Interviewer: The target is a DUF1579 domain-containing protein from a Planctomycetota bacterium.

Target sequence: MTDQTAPPMPKPTAEHRLLKDHAGTWKVACKFYMEPGQPPMETNATEKIEMIGEFWTVSRYETSMMGAPFIGAATLGFEPHSGKFVSTWIDSMMPVLCQLSGKQKGDTLTLEGEFFSCMTNSVLKHRTTEKHISKNERIFEMFCVMPDGKELKMMTNHYKRA

Starting binder: FFFFFFPLPGLSEDQKEAMRELMEKAKELISKLKDPDKKQELFQFFFFLFMYLYQFFRKSKKGKSPYSSKEALEIVKDKLEEYFKKLKK

The two are predicted to dock like this:
Amino acid sequence: MTDQTAPPMPKPTAEHRLLKDHAGTWKVACKFYMEPGQPPMETNATEKIEMIGEFWTVSRYETSMMGAPFIGAATLGFEPHSGKFVSTWIDSMMPVLCQLSGKQKGDTLTLEGEFFSCMTNSVLKHRTTEKHISKNERIFEMFCVMPDGKELKMMTNHYKRA
Amino acid sequence: FFFFFFPLPGLSEDQKEAMRELMEKAKELISKLKDPDKKQELFQFFFFLFMYLYQFFRKSKKGKSPYSSKEALEIVKDKLEEYFKKLKK
């Protein structure tokens, strides 16, 4: 008869250790694509990212939108049982919880999620990519998937460590 | 990471111009407020008017509309200005 010992404590994986590269303060050059074939709208933001323990980041994103303050918050983590990164987003403009999940391949983290879009007054699929360039630089892009399957680029954020 | 802005598919050039004019008017009015909380409130109200106008224009393609793009814009701009005046009090 074998007695059970205490259950093993979770330990950070390689994916959790990659999250540490996000921590810090970032200057963000933002581009928003409102009309195909036209120059994007541009603004600058600051994003401050902290670790919560060894498994999660939490971030606060601040910018000015048309002269008014805008605040967003995000989480990012990795769930070993599913093999997926998971993320959430909320902001000061919309009462919509954005949830995304996906995988890292090479230098690029790709996430997908379905959440409400005012553009169609319905739930749309969204896809994001974040390319790691260095510990001090990364590029984020976001796309929405229209009902006909076509993707439209919504925005690009270029991060440089402050 | 993420945003509420999105492309404006399915509009004519006149309708897109009306949407841009509403944005410019909102920027002007927001700049006339000093309180950041009031700026945020006006921006939120602008955004809901912006979405309302977008949906109105999308529906107008299906059938006849009693309003031109310019007329619809003026109605919405009047509502924005009325709200701005309320915030300045």
């Amino acid at each position: 008869m074998t007695d059970q010992t205490a259950p093993p404590m979770p330990k950070p994986t390689a994916e959790h250790r990659l999250l540490k590269d996000h921590a810090g303060t970032w200057k963000v050059a933002c581009k928003f694509y409102m009309e195909p074939g036209q120059p994007p709208m541009e603004t600058n933001a600051t994003e401050k990212i902290e670790m919560i323990g060894e498994f999660w980041t939490v971030s606060r994103y601040e910018t000015s939108m048309m002269g008014a303050p805008f605040i967003g918050a995000a989480t990012l983590g990795f769930e070993p049982h599913s093999g997926k990164f998971v993320s959430t987003w909320i902001d000061s403009m919309m009462p919509v919880l954005c949830q995304l999940s996906g995988k890292q391949k090479g230098d690029t983290l790709t996430l997908e999620g379905e959440f409400f879009s005012c553009m169609t007054n319905s739930v749309l699929k969204h896809r994001t990519t974040e390319k790691h360039i260095s510990k001090n630089e990364r590029i984020f892009e976001m796309f929405c998937v229209m009902p006909d399957g076509k993707e439209l680029k919504m925005m690009t954020n270029h991060y440089k460590r402050a | 990471f993420f945003f509420f802005f999105f492309p404006l598919p399915g509009l004519s050039e006149d309708q897109k111009e009306a949407m841009r004019e509403l944005m410019e008017k909102a920027k002007e009015l927001i700049s006339k407020l000093k309180d950041p909380d009031k700026k945020q409130e006006l921006f939120q109200f602008f955004f809901f008017l912006f979405m309302y106008l977008y949906q109105f224009f999308r529906k107008s393609k299906k059938g006849k509309s009693p309003y031109s793009s310019k007329e619809a814009l003026e109605i919405v701009k009047d509502k924005l200005e009325e709200y701005f005046k309320k915030l300045k009090k």

Designer: Every structure and every effect on binding here is computed by a prediction model, not measured.

Interviewer: What does the binder replacement P9->M do?

Designer: Predicted affinity is higher, and this candidate becomes the running best. In the binder's opening loop, proline touches target M119 and M146; methionine keeps M119 and trades M146 for L152. A flexible chain may suit this greasy patch better than a rigid ring.

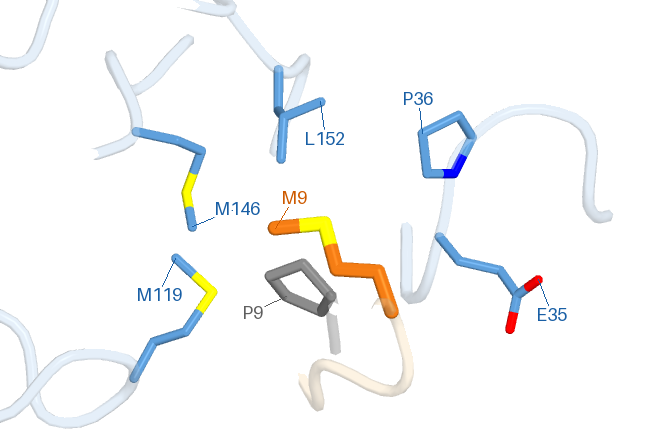
P9->M near target M119, M146 and L152, with the old side chain gray, the new one orange and target residues blue. Dashes in these pictures mark polar contacts in a single prediction; the text counts only contacts that most of the models share.

Interviewer: And F2->M + P7->V + Q40->N?

Designer: That scores far below the running best. Binder position 2 loosens its hold on target W89, while V7 adds target L152. In the binder's second helix, the shorter N40 loses glutamine's hydrogen bonds to target S92 and the P69 backbone. Either loss could matter.

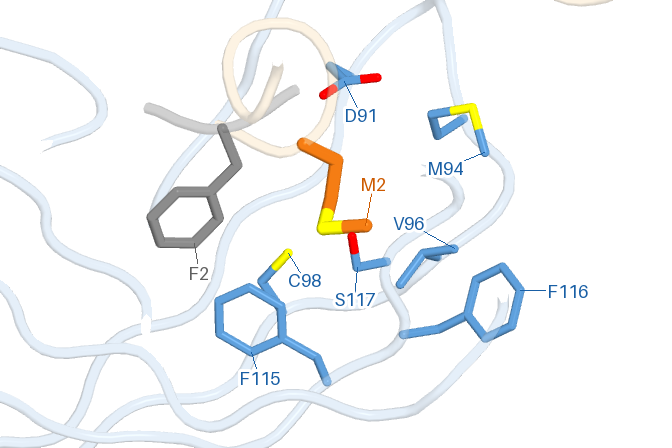
F2->M near target D91, M94 and F115.

Interviewer: How about F2->P + F4->P + Q44->R?

Designer: Predicted affinity is about unchanged, so the running best stays. Binder P2 leaves target W89 for a patch including F32 and M65, which binder F4 previously covered. Binder R44 lacks glutamine's bond to the target S92 backbone. The loop's rearrangement may compensate.

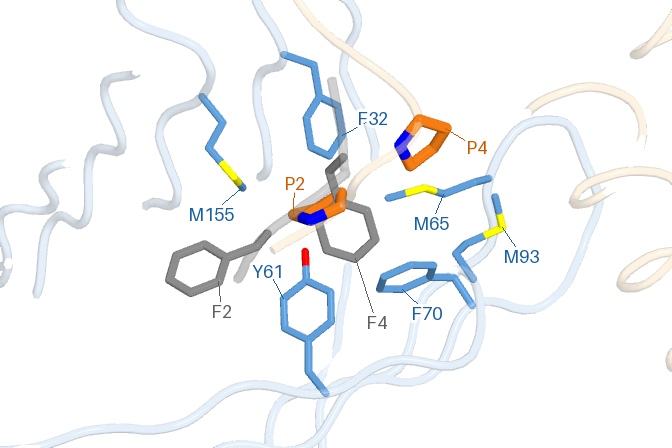
F2->P + F4->P near target F32, Y61 and M65, with the old binder laid onto the new pose.

Interviewer: What happens with L8->E?

Designer: It is expected to hurt. Leucine lies against target M34 and forms a backbone hydrogen bond with it. Glutamate loses both and only grazes target M146, suggesting that a charge is unwelcome among these methionines.

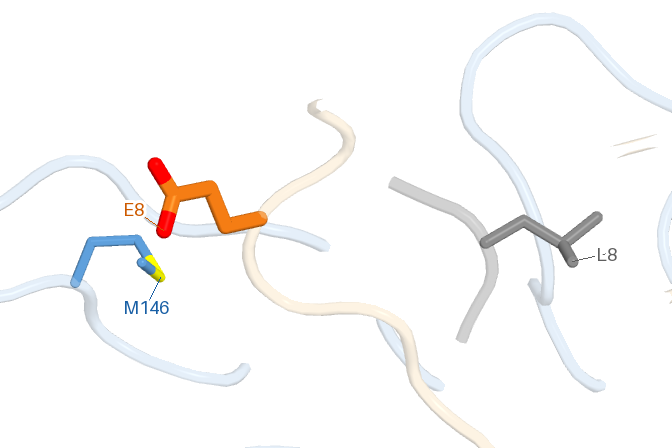
L8->E near target M146, with the old binder laid onto the new pose.

Interviewer: And Q40->V?

Designer: Predicted affinity is lower. Valine still touches target P69 but has no amide to bond with that backbone or with target S92. Those polar links probably matter.

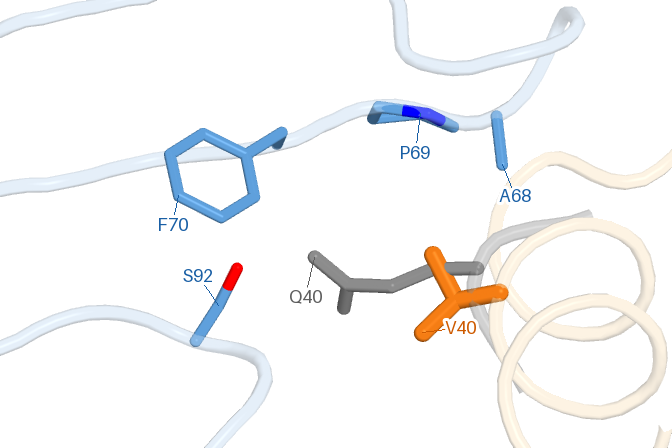
Q40->V near target P69 and S92.

Interviewer: What about K27->E + F43->R?

Designer: The pair scores below the running best. Binder position 27, in the first helix, touches target M66 either way. Binder R43 gains hydrogen bonds to the target backbone at M65, A68 and P69 but loses phenylalanine's contact with M66. Burying a charge may cost more than those bonds repay, though E27 could also contribute.

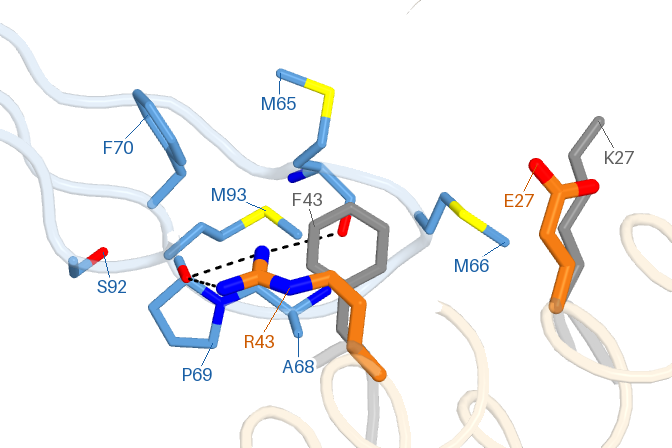
K27->E + F43->R near target M65, M66, A68 and P69.

Interviewer: And K39->D?

Designer: Here too, predicted affinity is lower. Both side chains touch target A68, so the local contacts don't explain it, although binder F4 does slip off target F70.

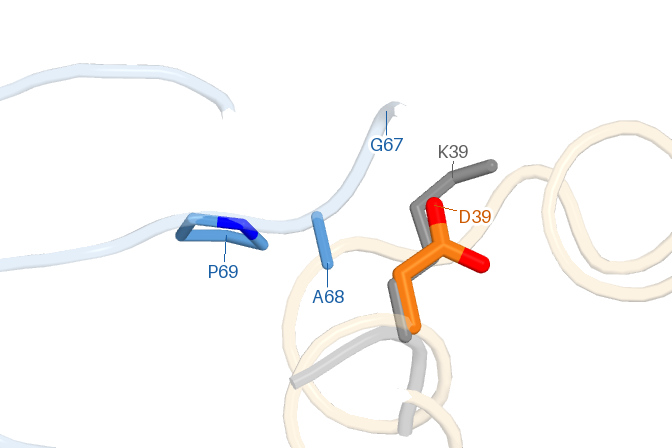
K39->D near target G67, A68 and P69.

Interviewer: How does K27->E + I30->H fare?

Designer: It is expected to hurt considerably. Binder E27 keeps target M66, but where isoleucine rests against target G67, histidine only brushes M66 and A68. Binder Q40 also loses its bond to target P69. A polar ring may fit poorly here, but neither replacement is isolated.

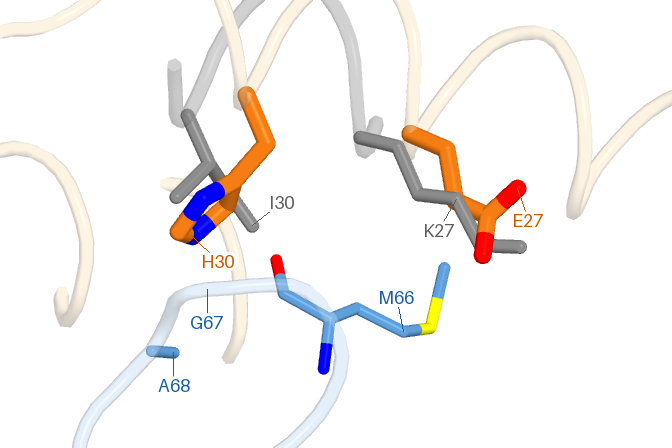
K27->E + I30->H near target M66, G67 and A68.

Interviewer: What comes of M9->P + K62->S?

Designer: Predicted affinity drops. Proline still reaches target M119 and L152, but neighbouring binder residues shift, with P7 leaving target M119. Binder position 62 has no steady contact either way. Given the first candidate, proline is the likelier cause.

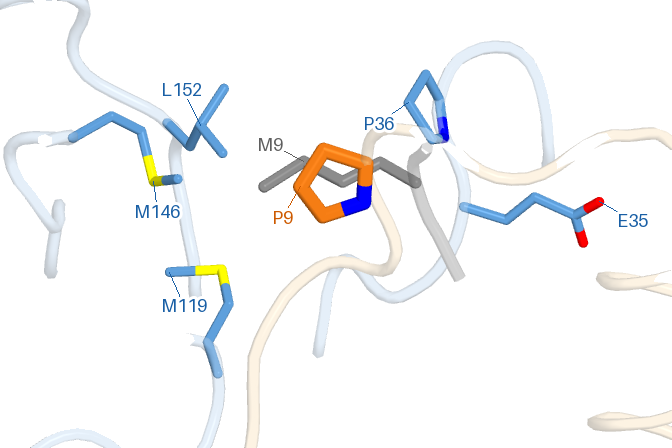
M9->P near target M119, M146 and L152.

Interviewer: And F4->P + M9->L?

Designer: It scores level with the running best and is not kept. Binder P4 gives up target F32, M65 and F70 for M93, but binder F3 moves onto F32 and M65, apparently filling in. Binder L9 keeps target L152 and loses M119.

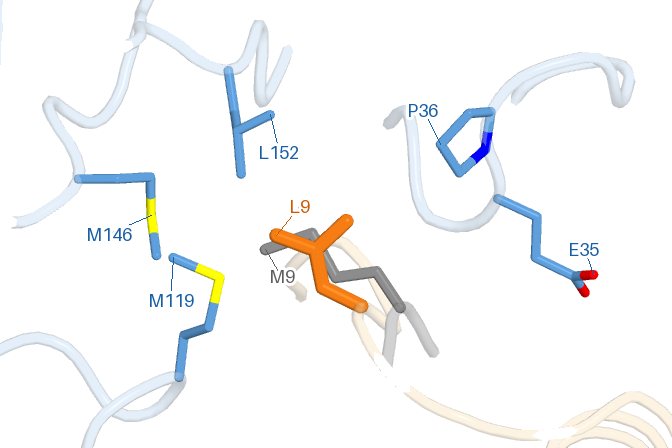
M9->L near target M119 and L152.

Interviewer: What about K39->Y + F46->L?

Designer: Predicted affinity is far lower. Beforehand, binder K39 touches target A68, and binder F46 touches target M66. The new complex can't be placed reliably, so there are no trustworthy contacts to explain the fall.

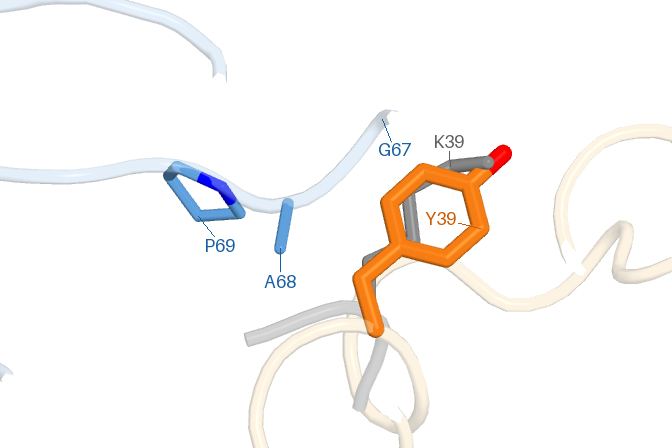
K39->Y near target G67, A68 and P69.

Interviewer: And M23->F + P36->V + F43->M?

Designer: Together they are expected to hurt. Binder F23 loses target M34, and binder M43 loses target M66, while binder V36 sits closer against target P69. Thinner coverage of the methionines may be the cost, but the blame can't be divided.

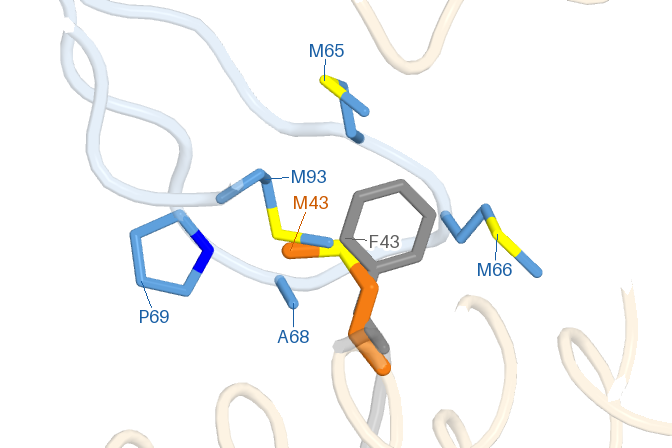
F43->M near target M65, M66 and M93.

Interviewer: How about M9->V + F43->L?

Designer: This candidate scores above the running best and replaces it. Binder L43 keeps phenylalanine's partners, target M65, M66, A68 and M93, and binder I30 gains A68. Binder V9 leaves target M119 and only skims L152. The smaller leucine may let the helices settle, though either replacement could be responsible.

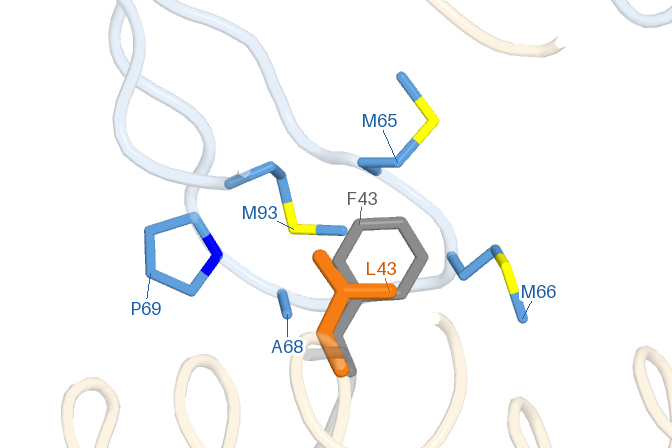
F43->L near target M65, M66, A68 and M93.

Interviewer: What does L8->F + F46->Y + M51->A do?

Designer: Predicted affinity hardly moves, so the running best stands. Binder F8 keeps the backbone bond to target M34 and adds contact with E35. Binder Y46 still meets target M66, and binder A51 adds target M119 to C118. Preserving the old contacts may explain the tolerance.

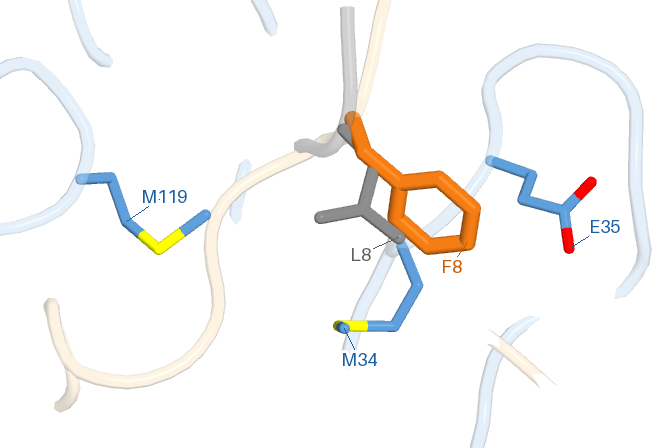
L8->F near target M34 and E35.

Interviewer: And V9->P + F47->I?

Designer: It scores far below the running best. Binder P9 touches target L152, but binder L8 stops nestling against target M34. Binder I47 keeps target M93 and loses M94. Proline has scored poorly here before, and losing the aromatic ring may add to that.

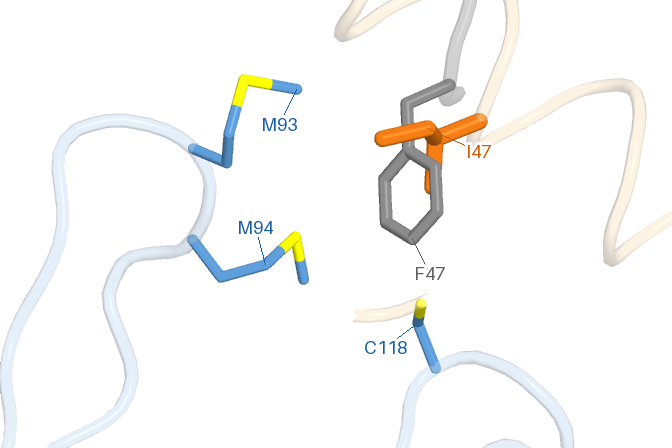
F47->I near target M93, M94 and C118.

Interviewer: What about F6->Q + Q44->R + M51->A?

Designer: The set is expected to help and becomes the running best. Binder Q6 keeps phenylalanine's contact with target M119, adds C144 and hydrogen-bonds to S117. Binder R44 retains the bond to the target S92 backbone and adds M93, while binder A51 gains target M119. Both R44 and A51 appear in earlier neutral candidates, which hints at Q6 without isolating it.

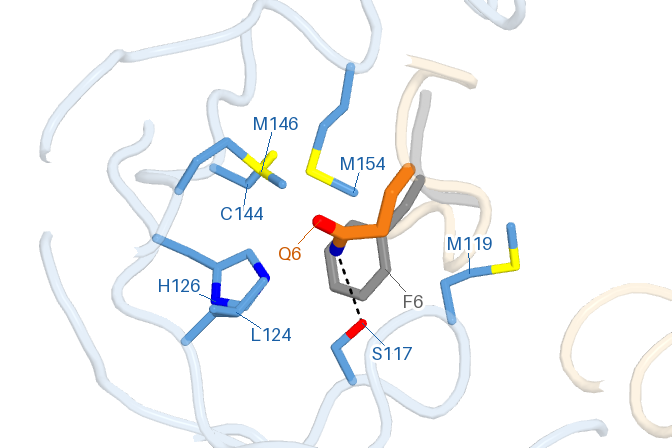
F6->Q near target S117, M119 and C144.

Interviewer: And F2->P alone?

Designer: Predicted affinity is much the same, and it is not adopted. Phenylalanine now occupies a hydrophobic patch including target W89, F115 and M142. Proline moves toward target F32, Y61 and M65, while binder F1 picks up M142 and a backbone bond to W89. Again the loop seems to compensate.

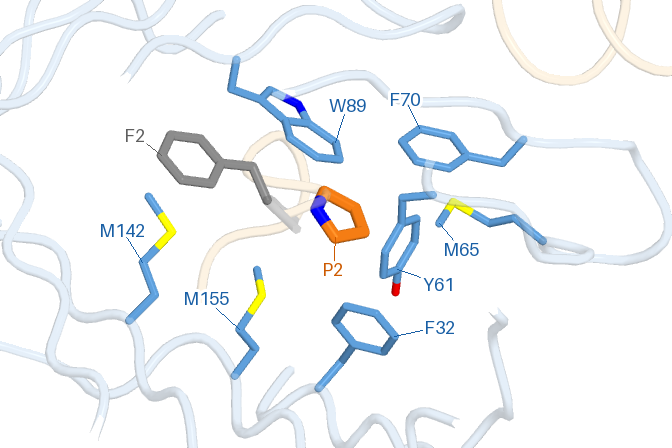
F2->P near target F32, Y61, M65 and W89.

Interviewer: What does K16->L change?

Designer: It is expected to make no real difference, so lysine stays. Both side chains only graze target E35, so there is probably little to lose.

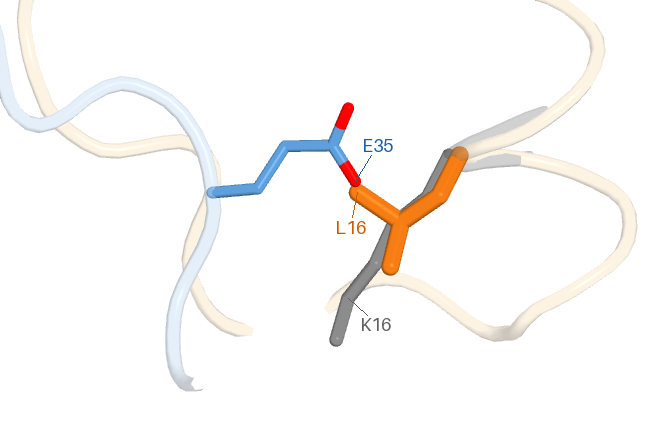
K16->L near target E35.

Interviewer: Which candidate is best overall?

Designer: The one combining F6->Q + P9->V + F43->L + Q44->R + M51->A relative to the start. Its predicted affinity is far higher than the starting binder's, and its modelled interface is confident.

Final binder: FFFFFQPLVGLSEDQKEAMRELMEKAKELISKLKDPDKKQELLRFFFFLFAYLYQFFRKSKKGKSPYSSKEALEIVKDKLEEYFKKLKK

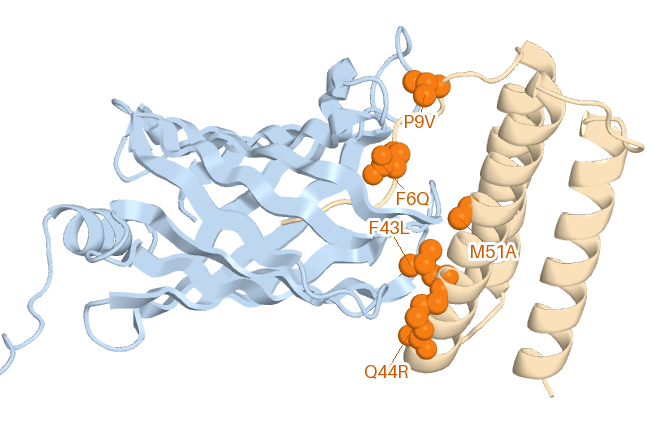
The final complex, with the target pale blue, the binder pale orange and side chains that differ from the start as orange spheres.

Interviewer: What does this target want from a binder?

Designer: The predictions favor hydrophobic cover for its methionine-rich face. The binder's opening phenylalanines spread over target F32, W89 and M93, and can partly substitute for one another. Binder position 8 suits leucine or phenylalanine, with its backbone bonded to target M34, and position 9 suits methionine, leucine or valine. On the helices, binder M23, I30, L43, F46 and F47 cover the regions around target M66 and M93.

The favored design also has well-placed polar groups: binder Q6 bonds to target S117, R20 forms a salt bridge with target E35, and Q40, R44 and Q55 reach the target backbone.

The predictions argue against glutamate at binder position 8, proline at 9, aspartate at 39 and shortening Q40. Combined replacements also cast doubt on E27, H30, R43 and I47 in the binder.